# Substitutions in a minibinder against signal peptidase

The target is signal peptidase.

Target sequence: MKFNILGLVLGFSLFSGTTFAQDISGIWQQIDDKSGAPKAVIQIRKEVNNTYTGKIIKITPRPGYTPRAQCNKCPAPYTNQAILGMDILKGLIPVNNSNNYEKGQIIDPLAGKIYSAKVKMNTAGTRLTVKAYIGVSTLGRSQTWIRQN

Starting minibinder: QPLSSISKELLENFLDNMKMYLREIKDLLKKGGSEIDPKDIKEIIKEMIQDTIDFLKEFKKQQQ

This is the structural model for those sequences.
């Protein structure tokens, strides 16, 4: 009777246990809240200070809609900046043990208006509810952003 | 009794947010039945319920 002590299964891959911590980082398609049409594509990145920033990386032109190139109505420091490449979503802070991100700021580059922002990701990590508000968040408006990857 | 401007804005935004959620459900249903995870629809409905609760609380405050 011989025991093969070297035949121990090495197939338990401790290296495959890397679960992506699904946070809001990634590529997102902004959906117009009134029409349901695609608007901008937003890249969200995590900053070194653990806040989240969203940059416009693509603007979708459509028949009868020519996207504005510059933030002509925007306050400083955004005044007349190119909208493509602009950080429109800034300063989101994750809420512990949740898919909620709060205390952020979002600019509407057409209106030149800055809102408070909060974001919630669904459990699947495929959808964001982005709420823009002034004062009480229940007075705010929501948009859906869809993960593109 | 006319609605205050704040109460009107609250109601309009609530209704627009509900329209957004319903559009999301409709879009999921268009993707084909075999690829629809009921959990995704359930989460949207839970968000709608929470928004409705928050709306009713704030709307009641504005009626004082």
């Amino acid at each position: 009777m011989k025991f093969n002590i070297l035949g121990l299964v090495l197939g338990f891959s401790l290296f495959s246990g890397t679960t992506f911590a699904q946070d809001i980082s990634g590529i997102w398609q902004q959906i117009d809240d009134k029409s349901g049409a695609p608007k901008a594509v937003i890249q969200i990145r995590k900053e070194v200070n653990n806040t989240y920033t969203g940059k416009i990386i693509k603007i979708t032109p459509r028949p009868g809609y020519t996207p504005r190139a510059q933030c002509n109505k925007c306050p400083a420091p955004y005044t007349n900046q190119a909208i493509l490449g602009m950080d429109i979503l800034k300063g989101l802070i994750p809420v512990n043990n949740s898919n909620n991100y709060e205390k952020g700021q979002i600019i509407d580059p057409l209106a030149g208006k800055i809102y408070s922002a909060k974001v919630k990701m669904n459990t699947a990590g495929t959808r964001l509810t982005v709420k823009a508000y002034i004062g009480v968040s229940t007075l705010g408006r929501s948009q859906t952003w869809i993960r593109q990857n | 009794q006319p609605l205050s401007s704040i109460s009107k804005e609250l109601l309009e935004n609530f209704l627009d947010n509900m329209k957004m959620y319903l559009r999301e459900i409709k879009d999921l249903l268009k993707k084909g039945g075999s690829e629809i995870d009921p959990k995704d629809i359930k989460e949207i409905i839970k968000e709608m319920i929470q928004d409705t609760i928050d709306f009713l609380k704030e709307f009641k405050k504005q009626q004082q």

Every structure and binding outcome here is a computer prediction, and none has been measured.

## Step 1: Arg23Gln and Glu43Ile

Problem: The starting design is the first reference. What happens when it takes Arg23Gln in helix 1 and Glu43Ile in helix 2?

Solution: The calculation strongly disfavors the pair and finds no reliable binding arrangement. In the reference, binder Arg23 hydrogen-bonds to the backbone of target Asp33 and Lys34, while binder Glu43 bonds to the backbone and side chain of target Thr123. Glutamine has less reach than arginine, and isoleucine's side chain cannot hydrogen-bond. Either could be responsible, and neither is kept.

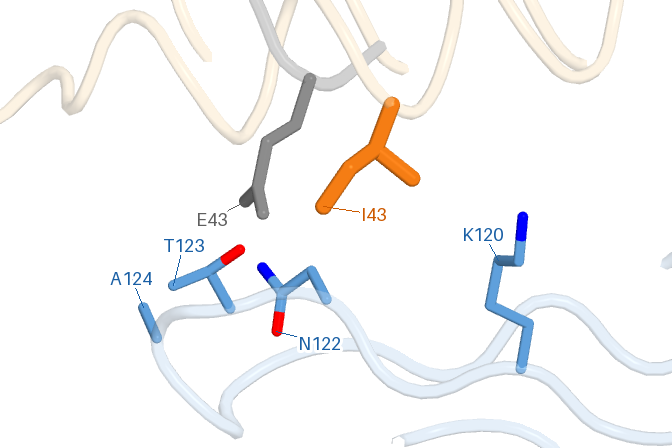
Glu43Ile near target Lys120, Asn122, Thr123 and Ala124, with the old side chain gray, the new one orange and target residues blue. These views use one predicted model apiece and draw its polar contacts as dashes; the text goes by what most predictions agree on, which may be fewer bonds.

## Step 2: Asp54Glu

Problem: Does lengthening an acid in helix 2 through Asp54Glu matter?

Solution: The substitution is neither favored nor disfavored, and the reference stands. Both aspartate and glutamate only graze target Thr138, so the extra methylene appears to add little here.

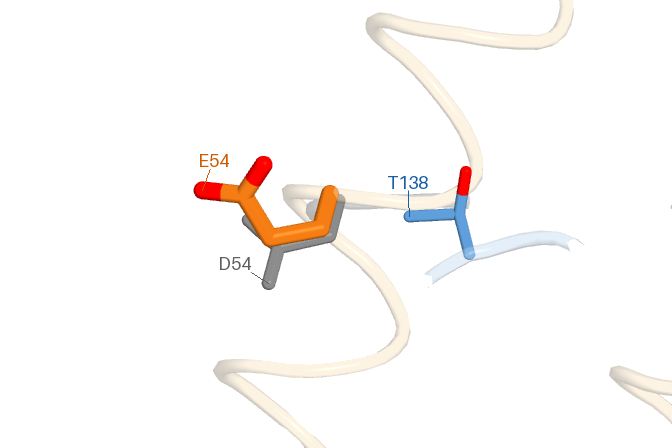
Asp54Glu beside target Thr138.

## Step 3: Leu10Tyr, Glu43Asp and Glu58Arg

Problem: How does Leu10Tyr in helix 1 fare alongside Glu43Asp and Glu58Arg in helix 2?

Solution: This set is heavily disfavored and is dropped. In the reference, binder Leu10 rests on target Leu139, Glu43 bonds to target Thr123, and Glu58 skims target Val136 and Thr138. The variant cannot be placed with confidence, so the cause is uncertain. Tyrosine may crowd a hydrophobic contact, aspartate may fall short of Thr123, or the charge reversal may matter.

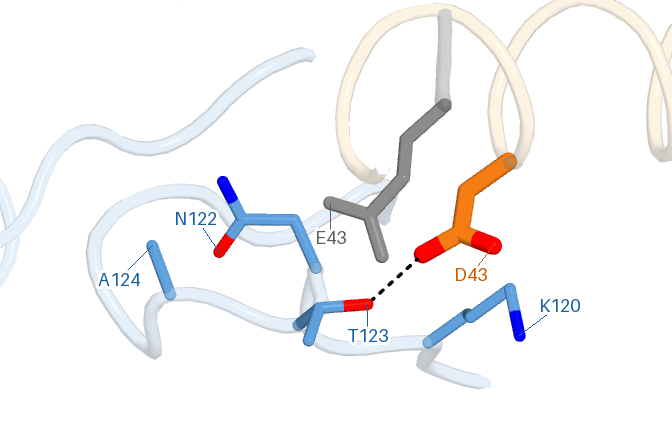
Glu43Asp with target Lys120, Asn122, Thr123 and Ala124.

## Step 4: Arg23Tyr

Problem: What does Arg23Tyr alone do in helix 1?

Solution: Tyrosine is strongly disfavored by the calculation, so arginine stays. Binder Arg23 lies against target Gly36 and bonds to the backbone of Asp33 and Lys34, whereas the variant yields no dependable complex. This acidic loop probably suits a flexible, positive side chain better than a rigid aromatic ring.

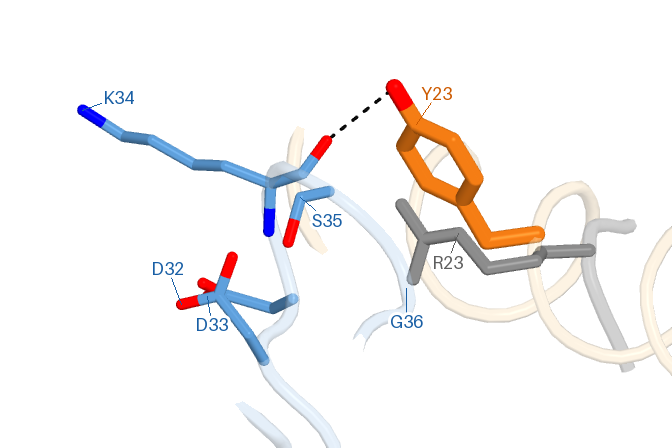
Arg23Tyr beside the target loop from Asp32 to Gly36.

## Step 5: Asp16Ser and Asp54Glu

Problem: What follows from combining Asp16Ser in helix 1 with Asp54Glu in helix 2?

Solution: The calculation favors the pair, and this design becomes the reference. Binder Asp16 forms a salt bridge with target Arg141, which the small, neutral serine replaces with a hydrogen bond. Binder Glu54 now settles against target Thr138, while binder Glu24 loses its salt bridge to target Arg127.

Because Asp54Glu alone changes little, serine is the likelier source of the gain, though the two may cooperate. A design can evidently give up salt bridges and still improve its predicted binding.

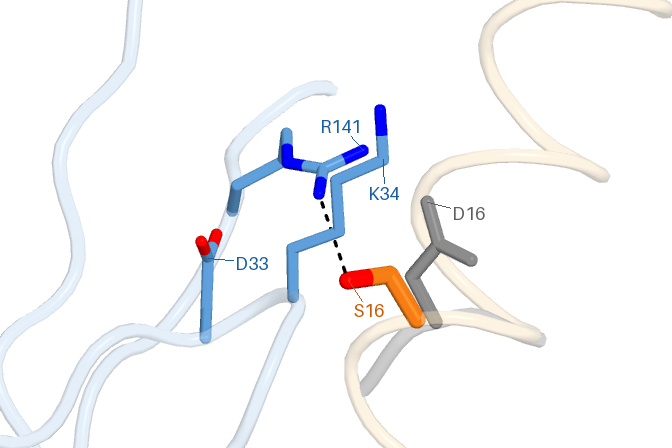
Asp16Ser with target Asp33, Lys34 and Arg141.

## Step 6: Glu12Arg and Glu43Arg

Problem: Glu12Arg and Glu43Arg reverse a charge on each helix. What is the result?

Solution: Together they are sharply disfavored, and both are discarded. Binder Glu12 only brushes target Arg141, but Glu43 fits against target Asn122 and Thr123 and hydrogen-bonds to the latter. The variant has no trustworthy placement. Arginine cannot accept hydrogen bonds as glutamate does, and either new positive charge might be repelled by this basic surface.

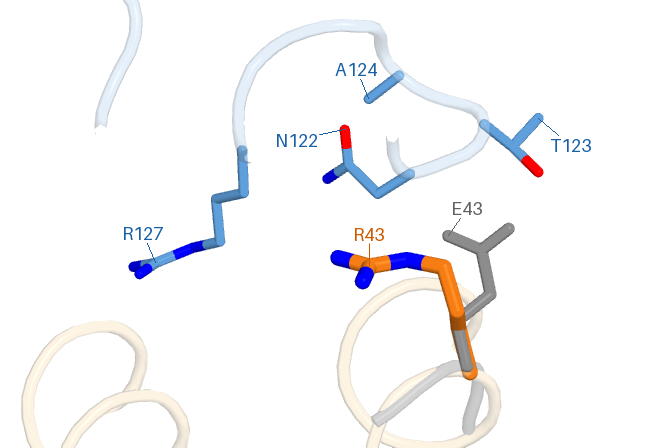
Glu43Arg, with the variant laid onto the earlier design's pose, near target Asn122, Thr123, Ala124 and Arg127.

## Step 7: Ile6Trp, Asn17Gln and Asp40His

Problem: How does the design respond to Ile6Trp and Asn17Gln in helix 1 with Asp40His in helix 2?

Solution: The calculation disfavors them by a wide margin, leaving the reference unchanged. Binder Ile6 has no lasting target contact and Asp40 only a faint one, but Asn17 hydrogen-bonds to the backbone of target Gly140 and Ser142. Such bonds need precise spacing, which the longer glutamine may upset. With three substitutions and no reliable structure, that remains a guess.

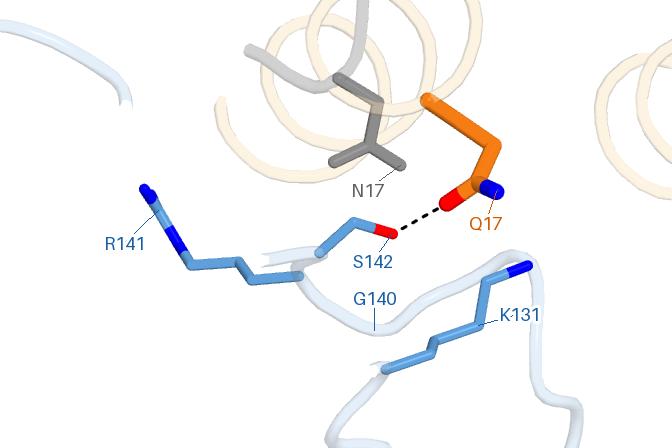
Asn17Gln with target Lys131, Gly140, Arg141 and Ser142.

## Step 8: Tyr21Met

Problem: Tyr21Met trades a ring in helix 1 for a flexible chain. How does it compare?

Solution: Methionine is disfavored, and tyrosine remains. Binder Tyr21 lightly touches target Thr129, while methionine holds no steady contact. Elsewhere, binder Leu10 and Glu58 gain packing against target Thr138, and Arg23 gains a bond to the backbone of target Lys34. The contacts do not explain the decline.

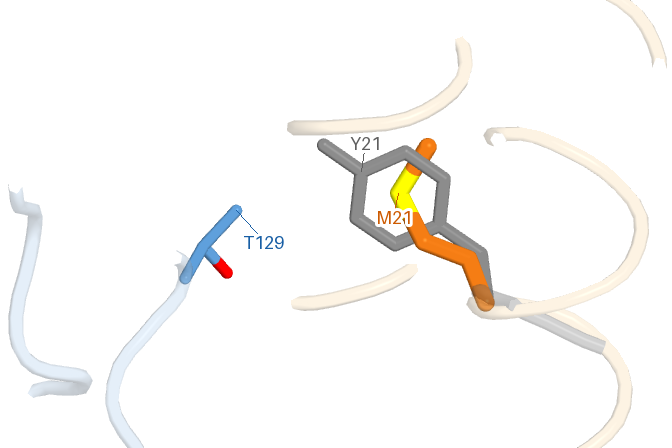
Tyr21Met near target Thr129.

## Step 9: Glu47Ser

Problem: What happens when Glu47Ser removes a charge from helix 2?

Solution: The calculation shows no clear preference, so the reference keeps glutamate. Binder Glu47 hydrogen-bonds to target Thr129, whereas serine merely grazes target Lys120. Meanwhile, binder Glu24 recovers its salt bridge with target Arg127, which may offset the loss.

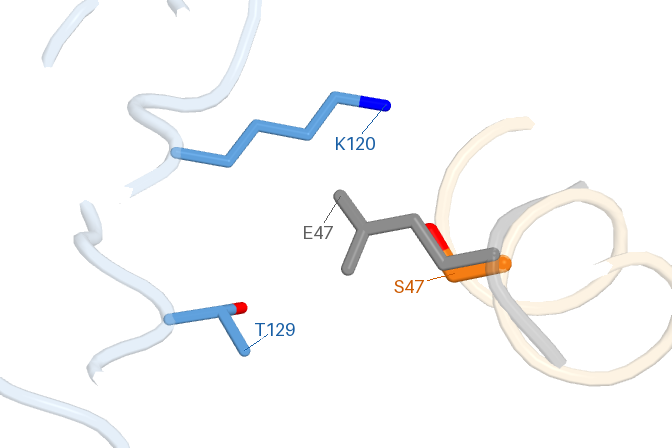
Glu47Ser with target Lys120 and Thr129.

## Step 10: Ser16Asp, Asp51Ile and Glu54Asn

Problem: What comes of Ser16Asp in helix 1 together with Asp51Ile and Glu54Asn in helix 2?

Solution: The combination is strongly disfavored and is set aside, with no convincing complex. In the reference, binder Ser16 bonds to target Arg141, Asp51 just reaches target Lys131, and Glu54 lies against target Thr138. Both positions changed in step 5 are altered again, and isoleucine removes an acid near a lysine. Any of these could contribute.

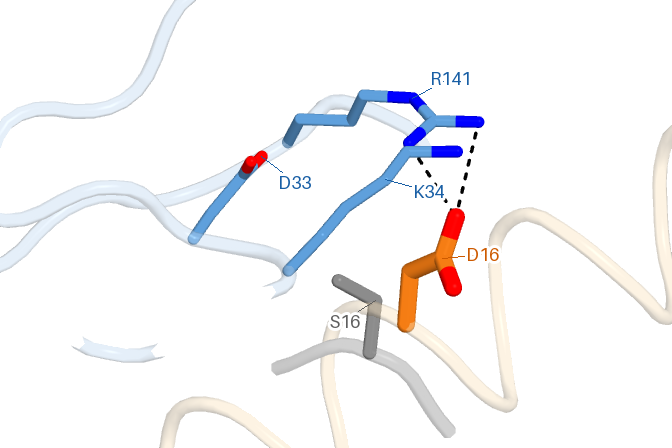
Ser16Asp with target Asp33, Lys34 and Arg141.

## Step 11: Tyr21Val and Glu43Phe

Problem: How do two nonpolar replacements fare, Tyr21Val in helix 1 and Glu43Phe in helix 2?

Solution: The calculation heavily disfavors them, and neither is carried forward. The variant's position on the target is unresolved, but phenylalanine cannot reproduce the hydrogen bonds from binder Glu43 to target Thr123. Valine removes the ring near target Thr129, and since replacing it is also costly in step 8, the blame may be shared.

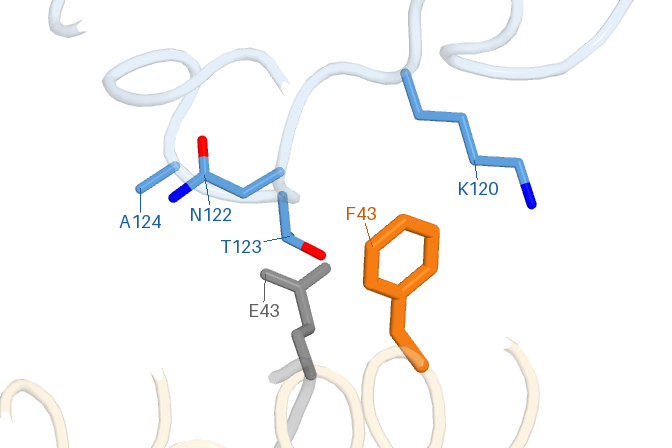
Glu43Phe near target Lys120, Asn122, Thr123 and Ala124.

## Step 12: Asn13Asp, Asn17Phe and Arg23Glu

Problem: Helix 1 takes Asn13Asp, Asn17Phe and Arg23Glu. What is the outcome?

Solution: This variant is greatly disfavored, and the reference holds. Binder Asn13 and Asn17 bond to the target backbone at Leu139, Gly140 and Ser142, while binder Arg23 rests on target Gly36. Phenylalanine offers no polar group to that backbone, and Glu23 would bring negative charge toward target Asp33. Both are plausible causes, but no reliable structure emerges and the effects cannot be separated.

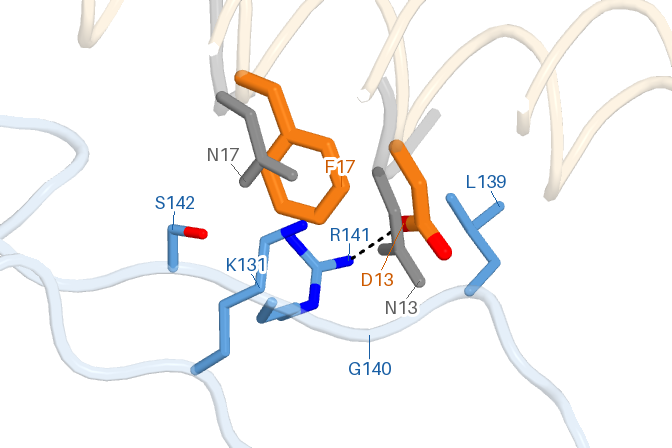
Asn17Phe and Asn13Asp with target Lys131 and the stretch from Leu139 to Ser142.

## Step 13: Glu24Leu

Problem: What does Glu24Leu do by turning an acid in helix 1 into a hydrophobic residue?

Solution: Leucine is favored by the calculation and enters the reference. Binder Glu24 hydrogen-bonds to target Thr144 and lies against it, whereas leucine nestles against both Thr144 and Arg127. Elsewhere, binder Leu10 meets target Thr138, Arg23 bonds to the backbone of target Lys34, and Asp40 bonds to target Asn122.

Threonine's methyl group and arginine's aliphatic stem both offer nonpolar surface. Leucine may cover it without the cost of partly burying a carboxylate that has lost its salt bridge.

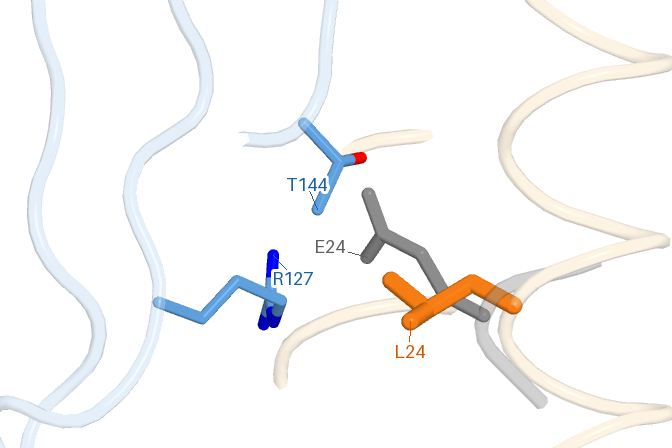
Glu24Leu with target Arg127 and Thr144.

## Step 14: Ser5Pro, Ile49Glu and Gln50Glu

Problem: How does Ser5Pro in helix 1 fare with Ile49Glu and Gln50Glu in helix 2?

Solution: The calculation favors the set, and all three join the reference. None of the old residues has a steady target contact, nor do Pro5 and Glu49, but binder Glu50 forms a salt bridge with target Lys120. Along helix 2, Asp40 gains packing against target Asn122, Asp51 meets target Leu139, and Glu54 bonds to target Thr138. Helix 1 gives up the contacts of Leu10 with target Thr138 and Leu24 with target Arg127, plus Asn13's bond to the target backbone.

The new salt bridge is an appealing explanation, but no variant isolates it.

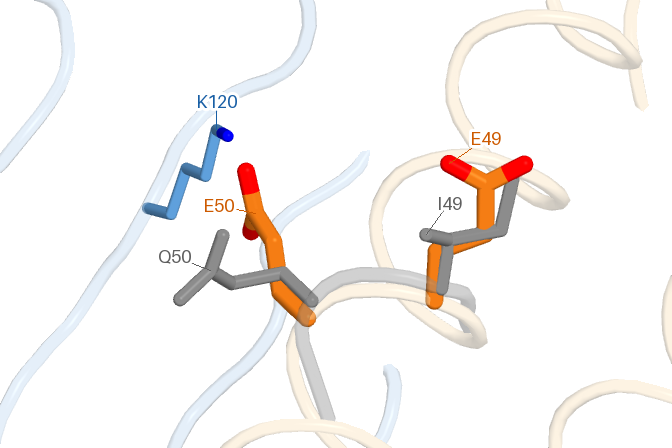
Gln50Glu and Ile49Glu shown with target Lys120.

## Step 15: Glu54Thr

Problem: Does Glu54Thr, placing a short, branched residue in helix 2, change the prediction?

Solution: The two designs come out about level, and glutamate is retained. Threonine keeps the contact with target Leu139 but loses the hydrogen bond and packing at Thr138. Binder Asn13 shifts from target Gly140 onto Leu139 and Arg141, and binder Asn17 adds a bond to target Ser142, perhaps compensating.

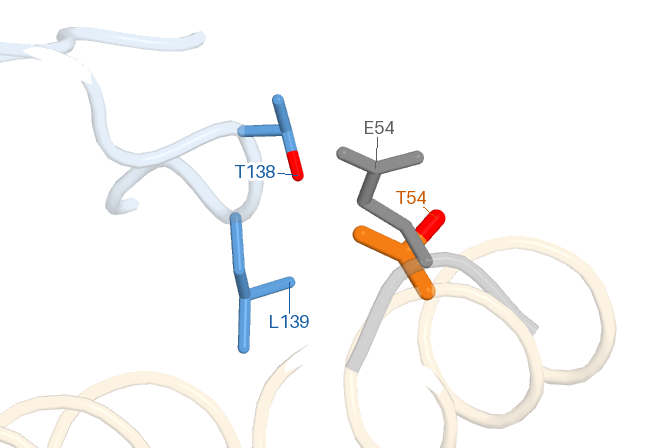
Glu54Thr beside target Thr138 and Leu139.

## Step 16: Glu47Asp

Problem: Glu47Asp shortens an acid in helix 2 while keeping its charge. What results?

Solution: Aspartate is disfavored by the calculation and is not adopted. Binder Glu47 now forms a salt bridge with target Arg127 and bonds to Thr129, whereas aspartate pairs with target Lys120. Binder Leu24 and Ile44 move against target Arg127, and Asp40 loses its packing on target Asn122.

Serine is tolerated here in step 9, but there binder Glu24 can pair with Arg127. With leucine at 24, the reach of Glu47 may matter more.

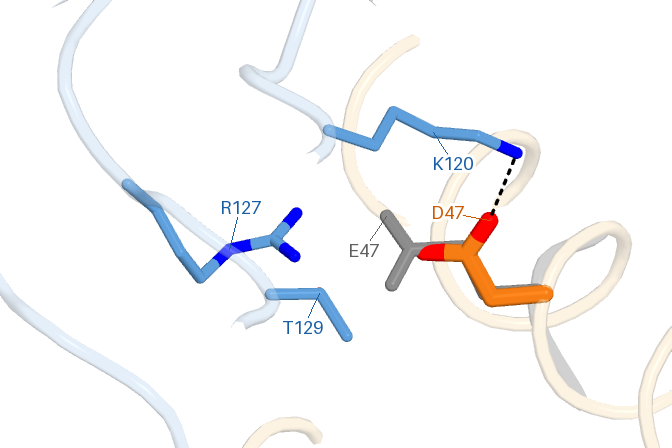
Glu47Asp with target Lys120, Arg127 and Thr129.

## Step 17: Phe14Trp, Ile44Leu and Glu50Phe

Problem: What happens with Phe14Trp in helix 1 plus Ile44Leu and Glu50Phe in helix 2?

Solution: The calculation strongly disfavors this variant, and it is dropped. Binder position 14 loses its slight contact with target Leu139, position 44 still only skims target Arg127, and position 50 loses its salt bridge to target Lys120. Packing by binder Asn17, Asp40 and Asp51 also falls away, although Asn13 gains contact with target Arg141. The lost charge pair may contribute, but its share is unknown.

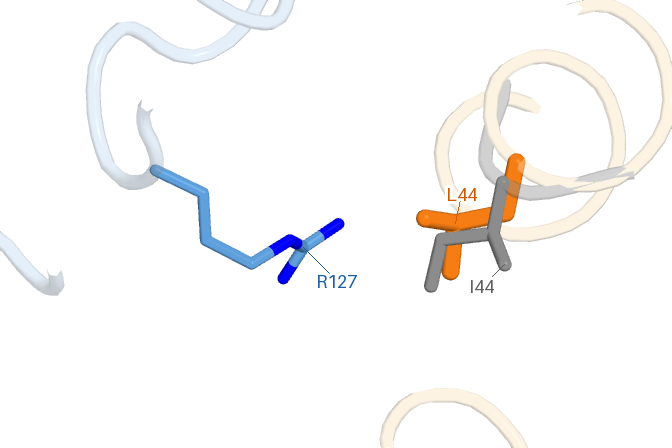
Ile44Leu near target Arg127.

## The design with Ser5Pro, Asp16Ser, Glu24Leu, Ile49Glu, Gln50Glu and Asp54Glu

The best design is the reference from step 14, which the calculation strongly favors over the start.

Final sequence: QPLSPISKELLENFLSNMKMYLRLIKDLLKKGGSEIDPKDIKEIIKEMEEDTIEFLKEFKKQQQ

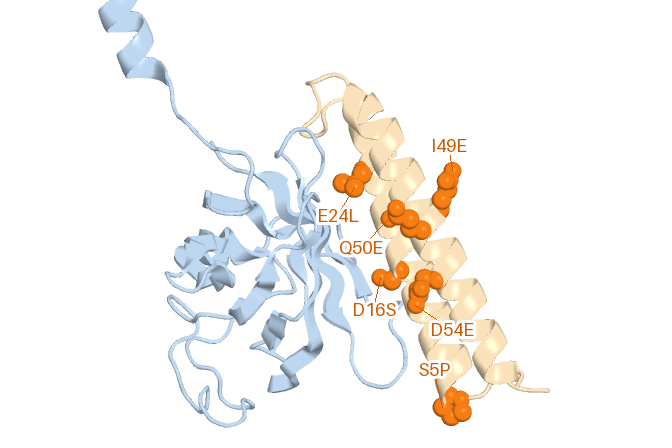
The whole final complex, with the target pale blue, the binder pale orange and side chains that differ from the start as orange spheres.

## What this target wants from a binder

On helix 1, the predictions favor polar groups that meet exposed target backbone: Asn17 at Gly140 and Ser142, and Arg23 at Asp33 and Lys34. The preferred design also sets a small, neutral Ser16 beside target Arg141 and a hydrophobic Leu24 on target Thr144. Binder Leu10 and Phe55 cover target Leu139, and Met20 lies along target Ser142 to Thr144, though positions 20 and 55 are untested.

On helix 2, the predictions favor acids facing a basic, polar surface. Binder Asp40 and Glu47 pair with target Arg127, Glu50 with Lys120 and Asp51 with Lys131, while Glu43 bonds to target Thr123. Binder position 54 is more permissive.

The predictions argue against Arg23Tyr, Tyr21Met and, with Leu24 present, Glu47Asp. Every variant that replaces Asn17, Glu43 or Glu50 is strongly disfavored too, so keeping them is prudent, although each is only ever replaced alongside other residues.